The target is a DUF2505 domain-containing protein, or possibly one domain of it. Its binding site is a largely hydrophobic surface of helices and loops, which the design meets with a helical minibinder of 79 residues.

Target sequence: MQIAGEHTYPYPVDAVFSILTDPDHILARHRFMGARNVRMLVHEQQEDDLVIQVAREVPAEVPHMLRKIIAEWNPVRQTERWTRQDNTWQTTLAFELKGIPVELQGTQTLEDHQGQTLHRVTLSLRCPLPIIGRKVADFMAVRIRDTLQGEFAHTENALRERGGAGQT

Starting binder: SSDSDDDDEKDEYFEKLFDKLVKLVKELRKSGKFDEKLYKEIMKLAEEALRELEEQGDDEKFIIFAILYAKVIFEYNKQ

Backbone model:
Amino acid sequence: MQIAGEHTYPYPVDAVFSILTDPDHILARHRFMGARNVRMLVHEQQEDDLVIQVAREVPAEVPHMLRKIIAEWNPVRQTERWTRQDNTWQTTLAFELKGIPVELQGTQTLEDHQGQTLHRVTLSLRCPLPIIGRKVADFMAVRIRDTLQGEFAHTENALRERGGAGQT
Amino acid sequence: SSDSDDDDEKDEYFEKLFDKLVKLVKELRKSGKFDEKLYKEIMKLAEEALRELEEQGDDEKFIIFAILYAKVIFEYNKQ
Repeated sequence: MQIAGEHTYPYPVDAVFSILTDPDHILARHRFMGARNVRMLVHEQQEDDLVIQVAREVPAEVPHMLRKIIAEWNPVRQTERWTRQDNTWQTTLAFELKGIPVELQGTQTLEDHQGQTLHRVTLSLRCPLPIIGRKVADFMAVRIRDTLQGEFAHTENALRERGGAGQT
Repeated sequence: SSDSDDDDEKDEYFEKLFDKLVKLVKELRKSGKFDEKLYKEIMKLAEEALRELEEQGDDEKFIIFAILYAKVIFEYNKQ
């Protein structure tokens, strides 16, 4: 199944790229969304790509009766590869989800839109489990959409704090 | 309700199946100490229960059993 989100920031593309790739912002964003033990593993230019890798633990949202056998916190490792194409930034997103039987991967773009930035996210979510795979994916898609919206709002607030509201 | 022998029997069935799945997770964690035949039998019952819960629209029980079913498969695949 595909999950899509988009948001327009009233800031230039390079300003949005700068904050989305800033280590302090990345760590703060994940903590704001409820992760713990958030660590930057990689943040470096590799030839034509900026590579960012973050490890974190996300809370398991399971019924109380399952907490004895389901870990309260799930390790996640996220890898982003940012590539410049003209006035556009593109990102590949890969997720390593330990203890969660799902496949998650995707892309992002940052595009100039009349001096503002159109941020698009597309994620592919699969649960390869028999019987329940579709419903597990549907359940997680709701959570992921909510996370995307929270991250868009957090990022816009962080942009506002950096340069003062509405500055181009 | 006051006249729910069928409902009580179904609730007891799901409670027993839940306990079997929890036990199966614990046994699979003990590395190499599980009954493959029993695993397949319990998982078949779990799959049938998941289909029944979906038809009934019992989302709460469905999510519980789906999470537990997924956990058993995860632990089995680590063998």

One side of the site offers target M65, L66, K68, I69 and I70, and the other L129, I131, I132, K135, V136 and F139. The starting binder's third helix spans both, with helix 1 beside the first group and helix 2 beside the second. All structures and binding outcomes here are computed, and none is measured.

Problem: Is changing the starting binder from R to G at position 29 likely to strengthen binding?

Solution: Yes, the prediction improves, and this variant becomes the current lead. In helix 1, R29 lies against target I69 and hydrogen-bonds to its backbone, while glycine makes no lasting contact. Elsewhere, binder D19 gains a salt bridge to target K68, and binder I63 and I67 reach target K135 and F139, as helix 2 gives up contacts at E47 and E54. The benefit may come from the binder settling differently, more than from glycine itself.

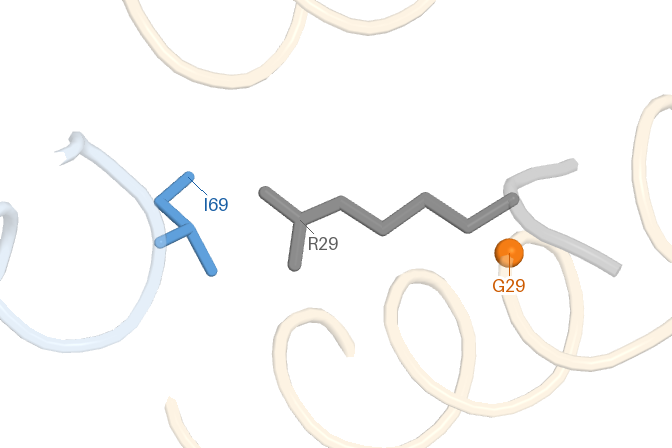
R to G at position 29 beside target I69, with the old side chain gray, the new one orange and target residues blue. Dashes in these pictures mark polar contacts in a single prediction; the text follows the consensus of the predictions, so the two can differ.

Problem: Do D to E at position 59 and K to R at position 71 disrupt association with the target?

Solution: Yes, modelled association weakens, so neither is kept. Both helix 3 edits preserve charge, yet E59 loses the salt bridge that D59 makes with target K135. R71 touches target I70 where K71 touches I69, and binder I63 and I67 lose some packing. Side-chain geometry may matter as well as charge, though neither edit is tested alone.

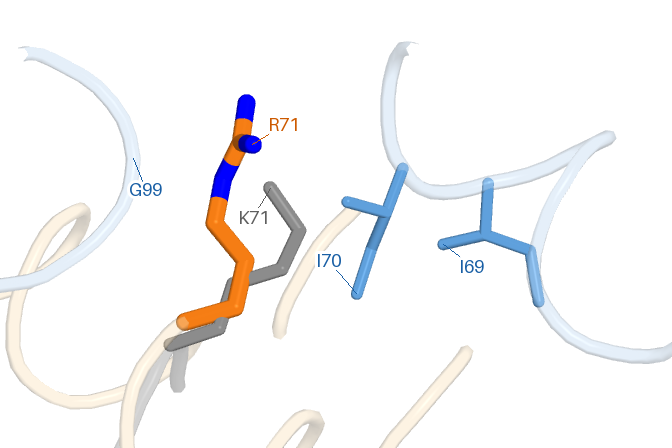
K to R at position 71, with target I69, I70 and G99.

Problem: I only have budget for variants that improve binding. Does K to I at position 10 qualify?

Solution: It doesn't; predicted binding goes down, and K10 stays. Neither side chain at this helix 1 position holds a contact with the target. The salt bridge from binder D19 to target K68 disappears amid other shifts, but local contacts do not explain why.

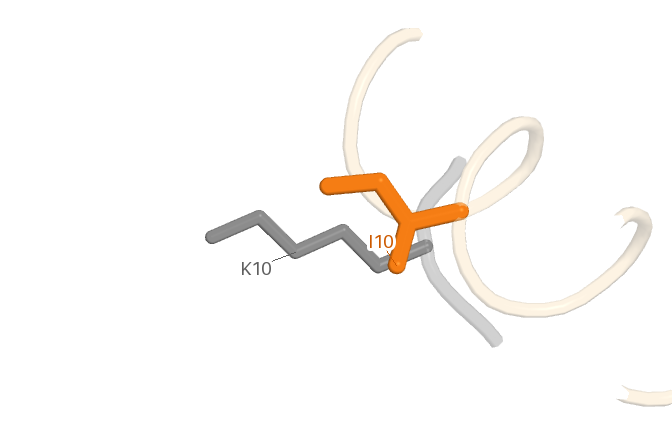
K to I at position 10, with the old binder laid onto the new pose and no target residue near enough to draw.

Problem: Would a variant with F to I at position 18, D to E at position 19 and F to A at position 62 bind better or worse than the current lead?

Solution: Far worse in the prediction, and it is dropped. In the lead, binder F18 rests on target M65 and L66, D19 pairs with target K68, and F62 covers target I132 and K135. The variant cannot be placed reliably. Removing aromatic rings from both helix 1 and helix 3 plausibly strips hydrophobic cover from both sides of the site.

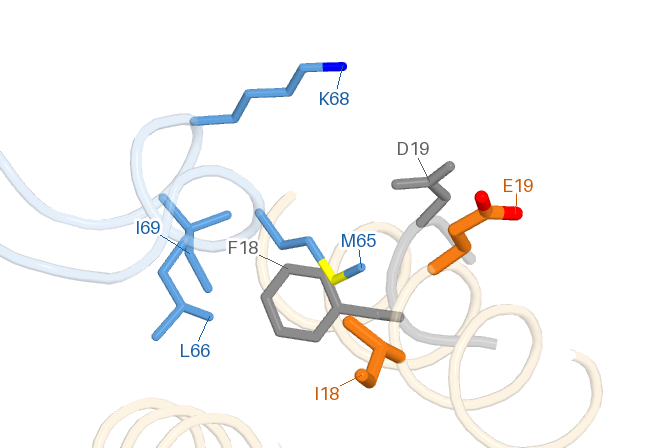
F to I at position 18 and D to E at position 19, with target M65, L66, K68 and I69.

Problem: How do V to Y at position 22 and I to V at position 67 alter the interaction?

Solution: The computed interaction is diminished, and the lead stands. In helix 1, Y22 keeps valine's contact with target I69 but not K68, and binder D19 loses its salt bridge. In helix 3, V67 still meets target L66 and I70 but no longer reaches F139. Too much bulk at one position and too little at the other is a possible reading.

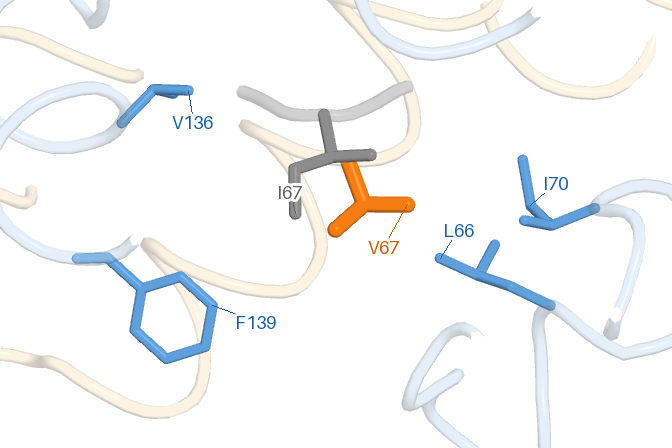
I to V at position 67, with target L66, I70, V136 and F139.

Problem: Do V to Q at position 22 and K to M at position 71 improve complementarity at the interface?

Solution: No, predicted binding worsens sharply, and both are discarded. Binder V22 and K71 both lean on target I69, with V22 also touching K68. The variant has no dependable bound arrangement to inspect. Polar glutamine may suit this greasy patch poorly, but its effect cannot be separated from methionine's.

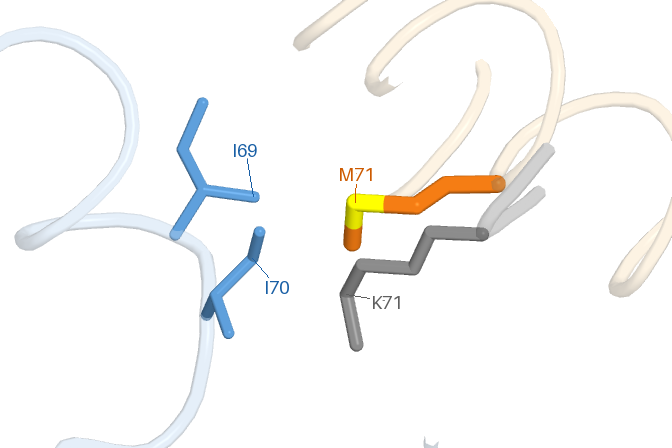
K to M at position 71, with target I69 and I70.

Problem: Are L to M at position 50, I to K at position 63 and A to G at position 66 likely to strengthen binding?

Solution: No, they are expected to weaken it greatly, so the lead is unchanged. Binder I63 nestles against target K135, V136 and F139, while A66 sits on target I132 and L50 grazes it. The new contacts are uncertain. Lysine would bring positive charge to a hydrophobic patch beside target K135, and glycine could loosen helix 3.

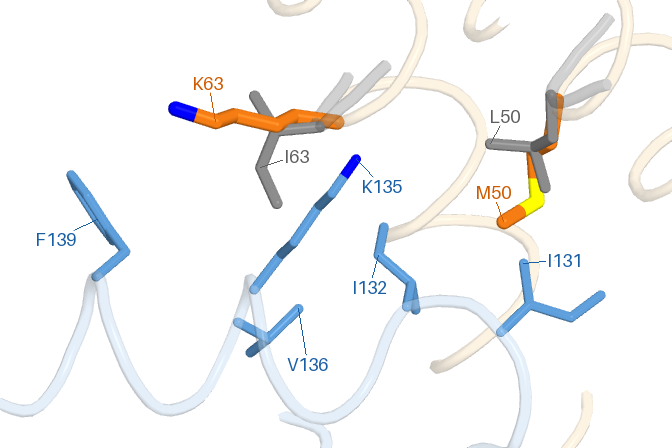
I to K at position 63 and L to M at position 50, with target I131, I132, K135, V136 and F139.

Problem: Does L to V at position 50 disrupt the binder's association with the target?

Solution: No, modelled association is about the same, and L50 is retained. Leucine only brushes target I132, whereas valine settles against it and binder R51 picks up target I131. These added helix 2 contacts bring no clear benefit, suggesting that this edge of the interface plays a secondary part.

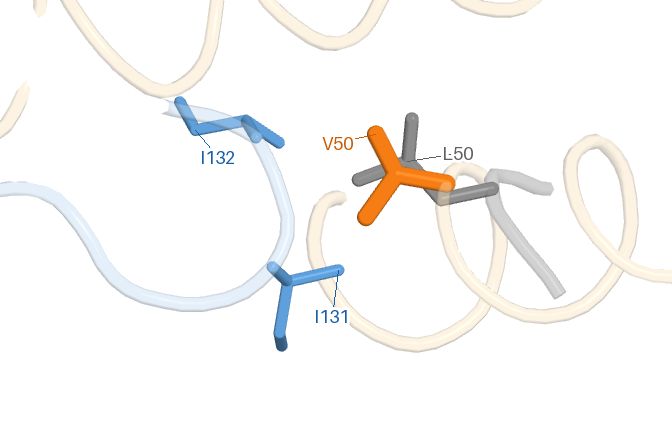
L to V at position 50, with target I131 and I132.

Problem: If only improved binders fit my budget, does one with D to Q at position 59, I to M at position 63 and A to F at position 66 qualify?

Solution: It doesn't; predicted binding falls steeply, and it is set aside. With no trustworthy complex, the reasons are inferred from the lead. Glutamine lacks the charge with which D59 pairs with target K135, methionine reshapes the fit against target V136 and F139, and phenylalanine may be too large for alanine's place against target I132.

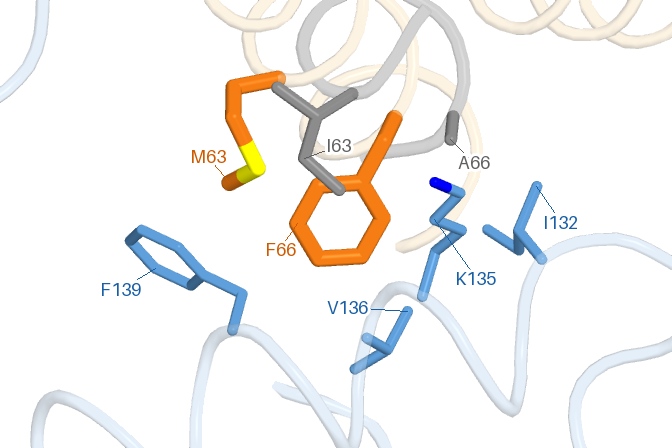
I to M at position 63 and A to F at position 66, with target I132, K135, V136 and F139.

Problem: Would V to A at position 22, E to M at position 47 and K to V at position 71 make the current lead bind better or worse?

Solution: Better, by prediction, and all three are carried forward. A22 keeps target K68 but releases I69, which binder F18 now reaches. In helix 2, M47 skims target I131, where glutamate has no stable contact. V71 lies on target I70 in place of lysine's contact with I69, and binder I67 trades target I70 for I100. Replacing two charges with nonpolar groups may suit this isoleucine-rich surface, but no single edit can be credited.

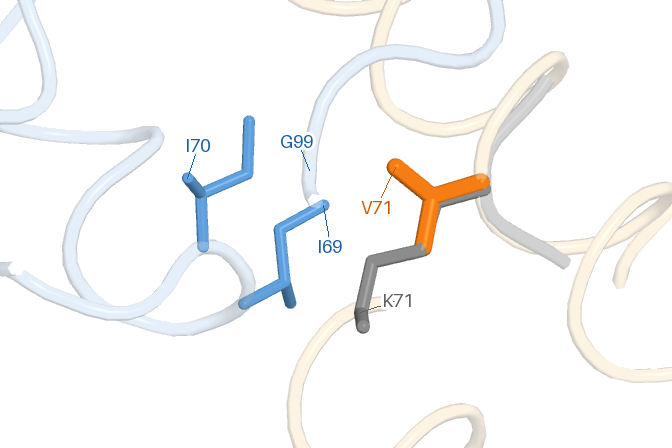
K to V at position 71, with target I69, I70 and G99.

Problem: How do G to R at position 29 and I to E at position 73 alter the interaction?

Solution: The computed interaction is enhanced, and both join the current lead. R29 restores the hydrogen bond to the backbone of target I69, while binder F18 lets go of that residue. In helix 3, E73 lies against target L129 as isoleucine does, presumably through its carbon stem. Since removing R29 helps in the first step, either its value depends on its surroundings or the gain comes from E73.

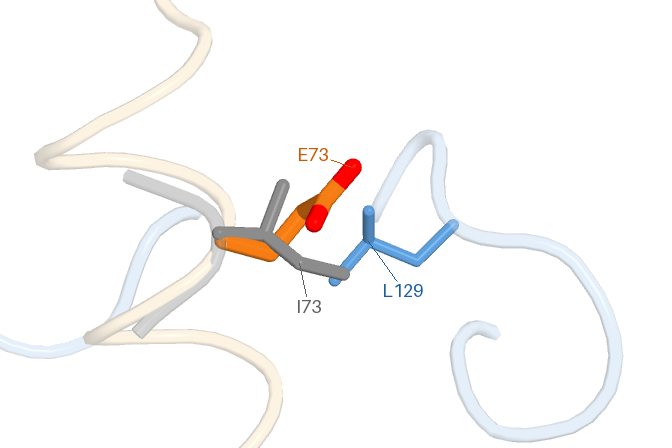
I to E at position 73, with target L129.

Problem: Does F to T at position 62 improve complementarity with the target?

Solution: No, predicted binding worsens, so F62 stays. Its ring spans target I132 and K135, whereas threonine reaches only K135. Despite some new packing elsewhere, binder D59 loses its salt bridge, I63 loses target V136 and A22 loses target K68. This lone edit suggests that the large ring helps seat the start of helix 3.

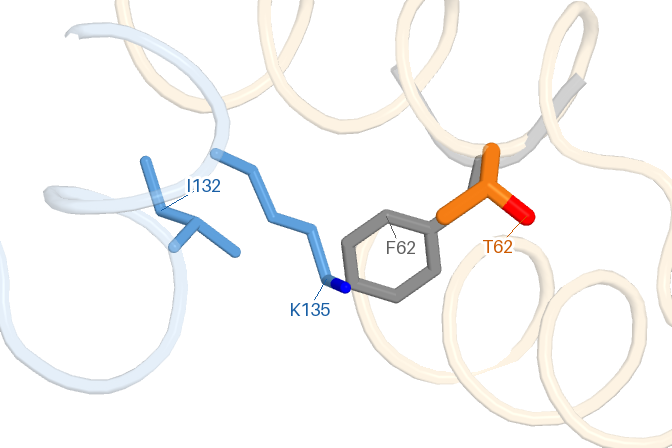
F to T at position 62, with target I132 and K135.

Problem: Are K to N at position 26, L to K at position 45 and E to Y at position 73 likely to strengthen binding?

Solution: No, they are predicted to be roughly neutral and are not adopted. In helix 1, N26 hydrogen-bonds to the backbone of target K68, a residue that binder K26 hardly reaches. Position 45 in helix 2 has no persistent contact either way, and Y73 keeps glutamate's contact with target L129. The new bond may add little, or another edit may offset it.

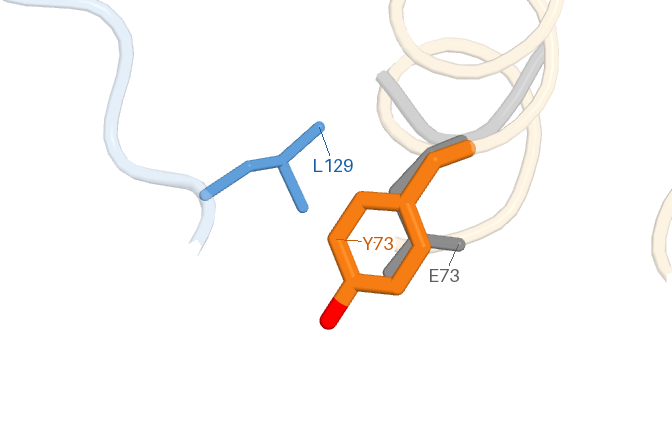
E to Y at position 73, with target L129.

Problem: Do Q to L at position 56 and E to Y at position 73 disrupt association?

Solution: Yes, modelled association is severely disrupted, and the lead holds. Neither residue at position 56, in helix 2, steadily touches the target. Y73 adds target P130 to L129, while binder I63 loses target V136 and I67 loses target I100. Y73 is tolerated in the previous step, which casts suspicion on L56, but the accompanying edits differ and the contacts do not explain so large a loss.

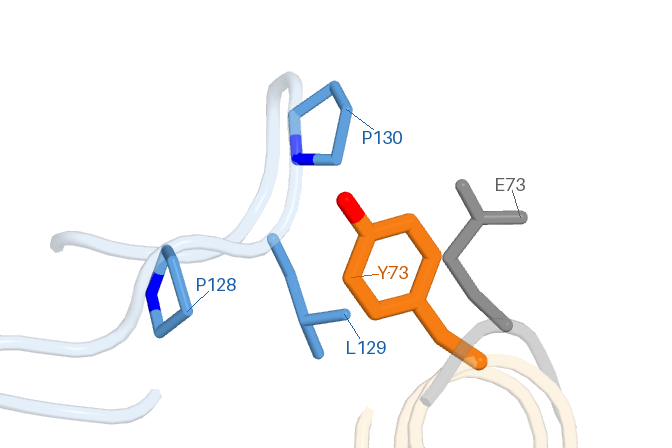
E to Y at position 73, with target P128, L129 and P130.

Problem: My budget covers only variants that bind better. Does L to R at position 68 qualify?

Solution: It doesn't; expected binding drops a long way, and L68 is kept. This helix 3 leucine presses against target I69, and the arginine variant finds no convincing placement. A long, charged side chain probably fits badly where two nonpolar surfaces meet.

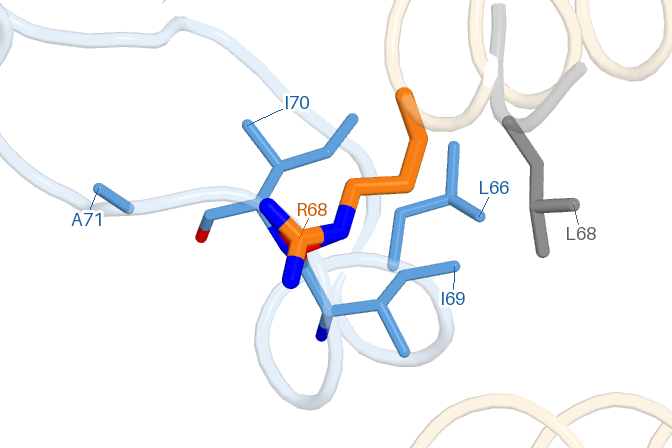
L to R at position 68, with target L66, I69, I70 and A71.

The best design overall carries V to A at position 22, E to M at position 47, K to V at position 71 and I to E at position 73, with R29 restored. It is predicted to bind far better than the start, through a confidently modelled interface.

Final binder: SSDSDDDDEKDEYFEKLFDKLAKLVKELRKSGKFDEKLYKEIMKLAMEALRELEEQGDDEKFIIFAILYAVVEFEYNKQ

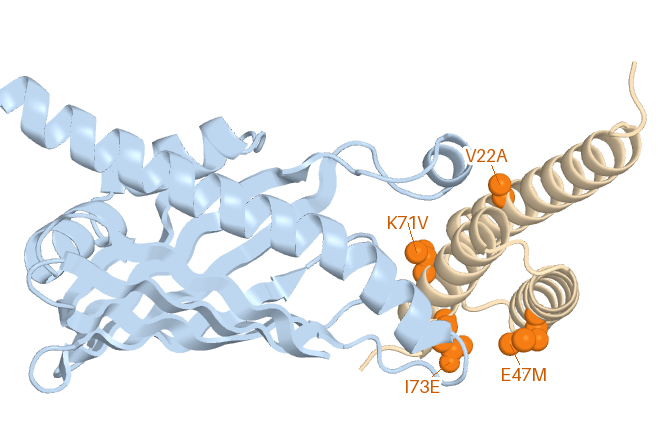
The whole final complex, with the target pale blue, the binder pale orange and side chains that differ from the start as orange spheres.

The predictions favor a binder whose third helix lays a hydrophobic face across the site. On one side, aromatic F62, branched I63 and small A66 cover target I132, K135, V136 and F139. On the other, binder I64, I67, L68 and V71 meet target L66, I69, I70 and I100, supported by F18 from helix 1. Around this core, binder D19 and D59 pair with target K68 and K135, and R29 bonds to the backbone of target I69. Small A22, nonpolar M47 and V71, and acidic E73 with the restored R29 are favored only as parts of combinations.

The predictions argue most directly against arginine at position 68 and a small polar residue at 62. Combined edits also caution against charge at 63, glycine or bulk at 66, larger residues at 22, shortening I67, and replacing F18 or either aspartate. Positions away from the interface, such as K10, are not automatically safe to change, and an extra contact does not by itself improve predicted binding.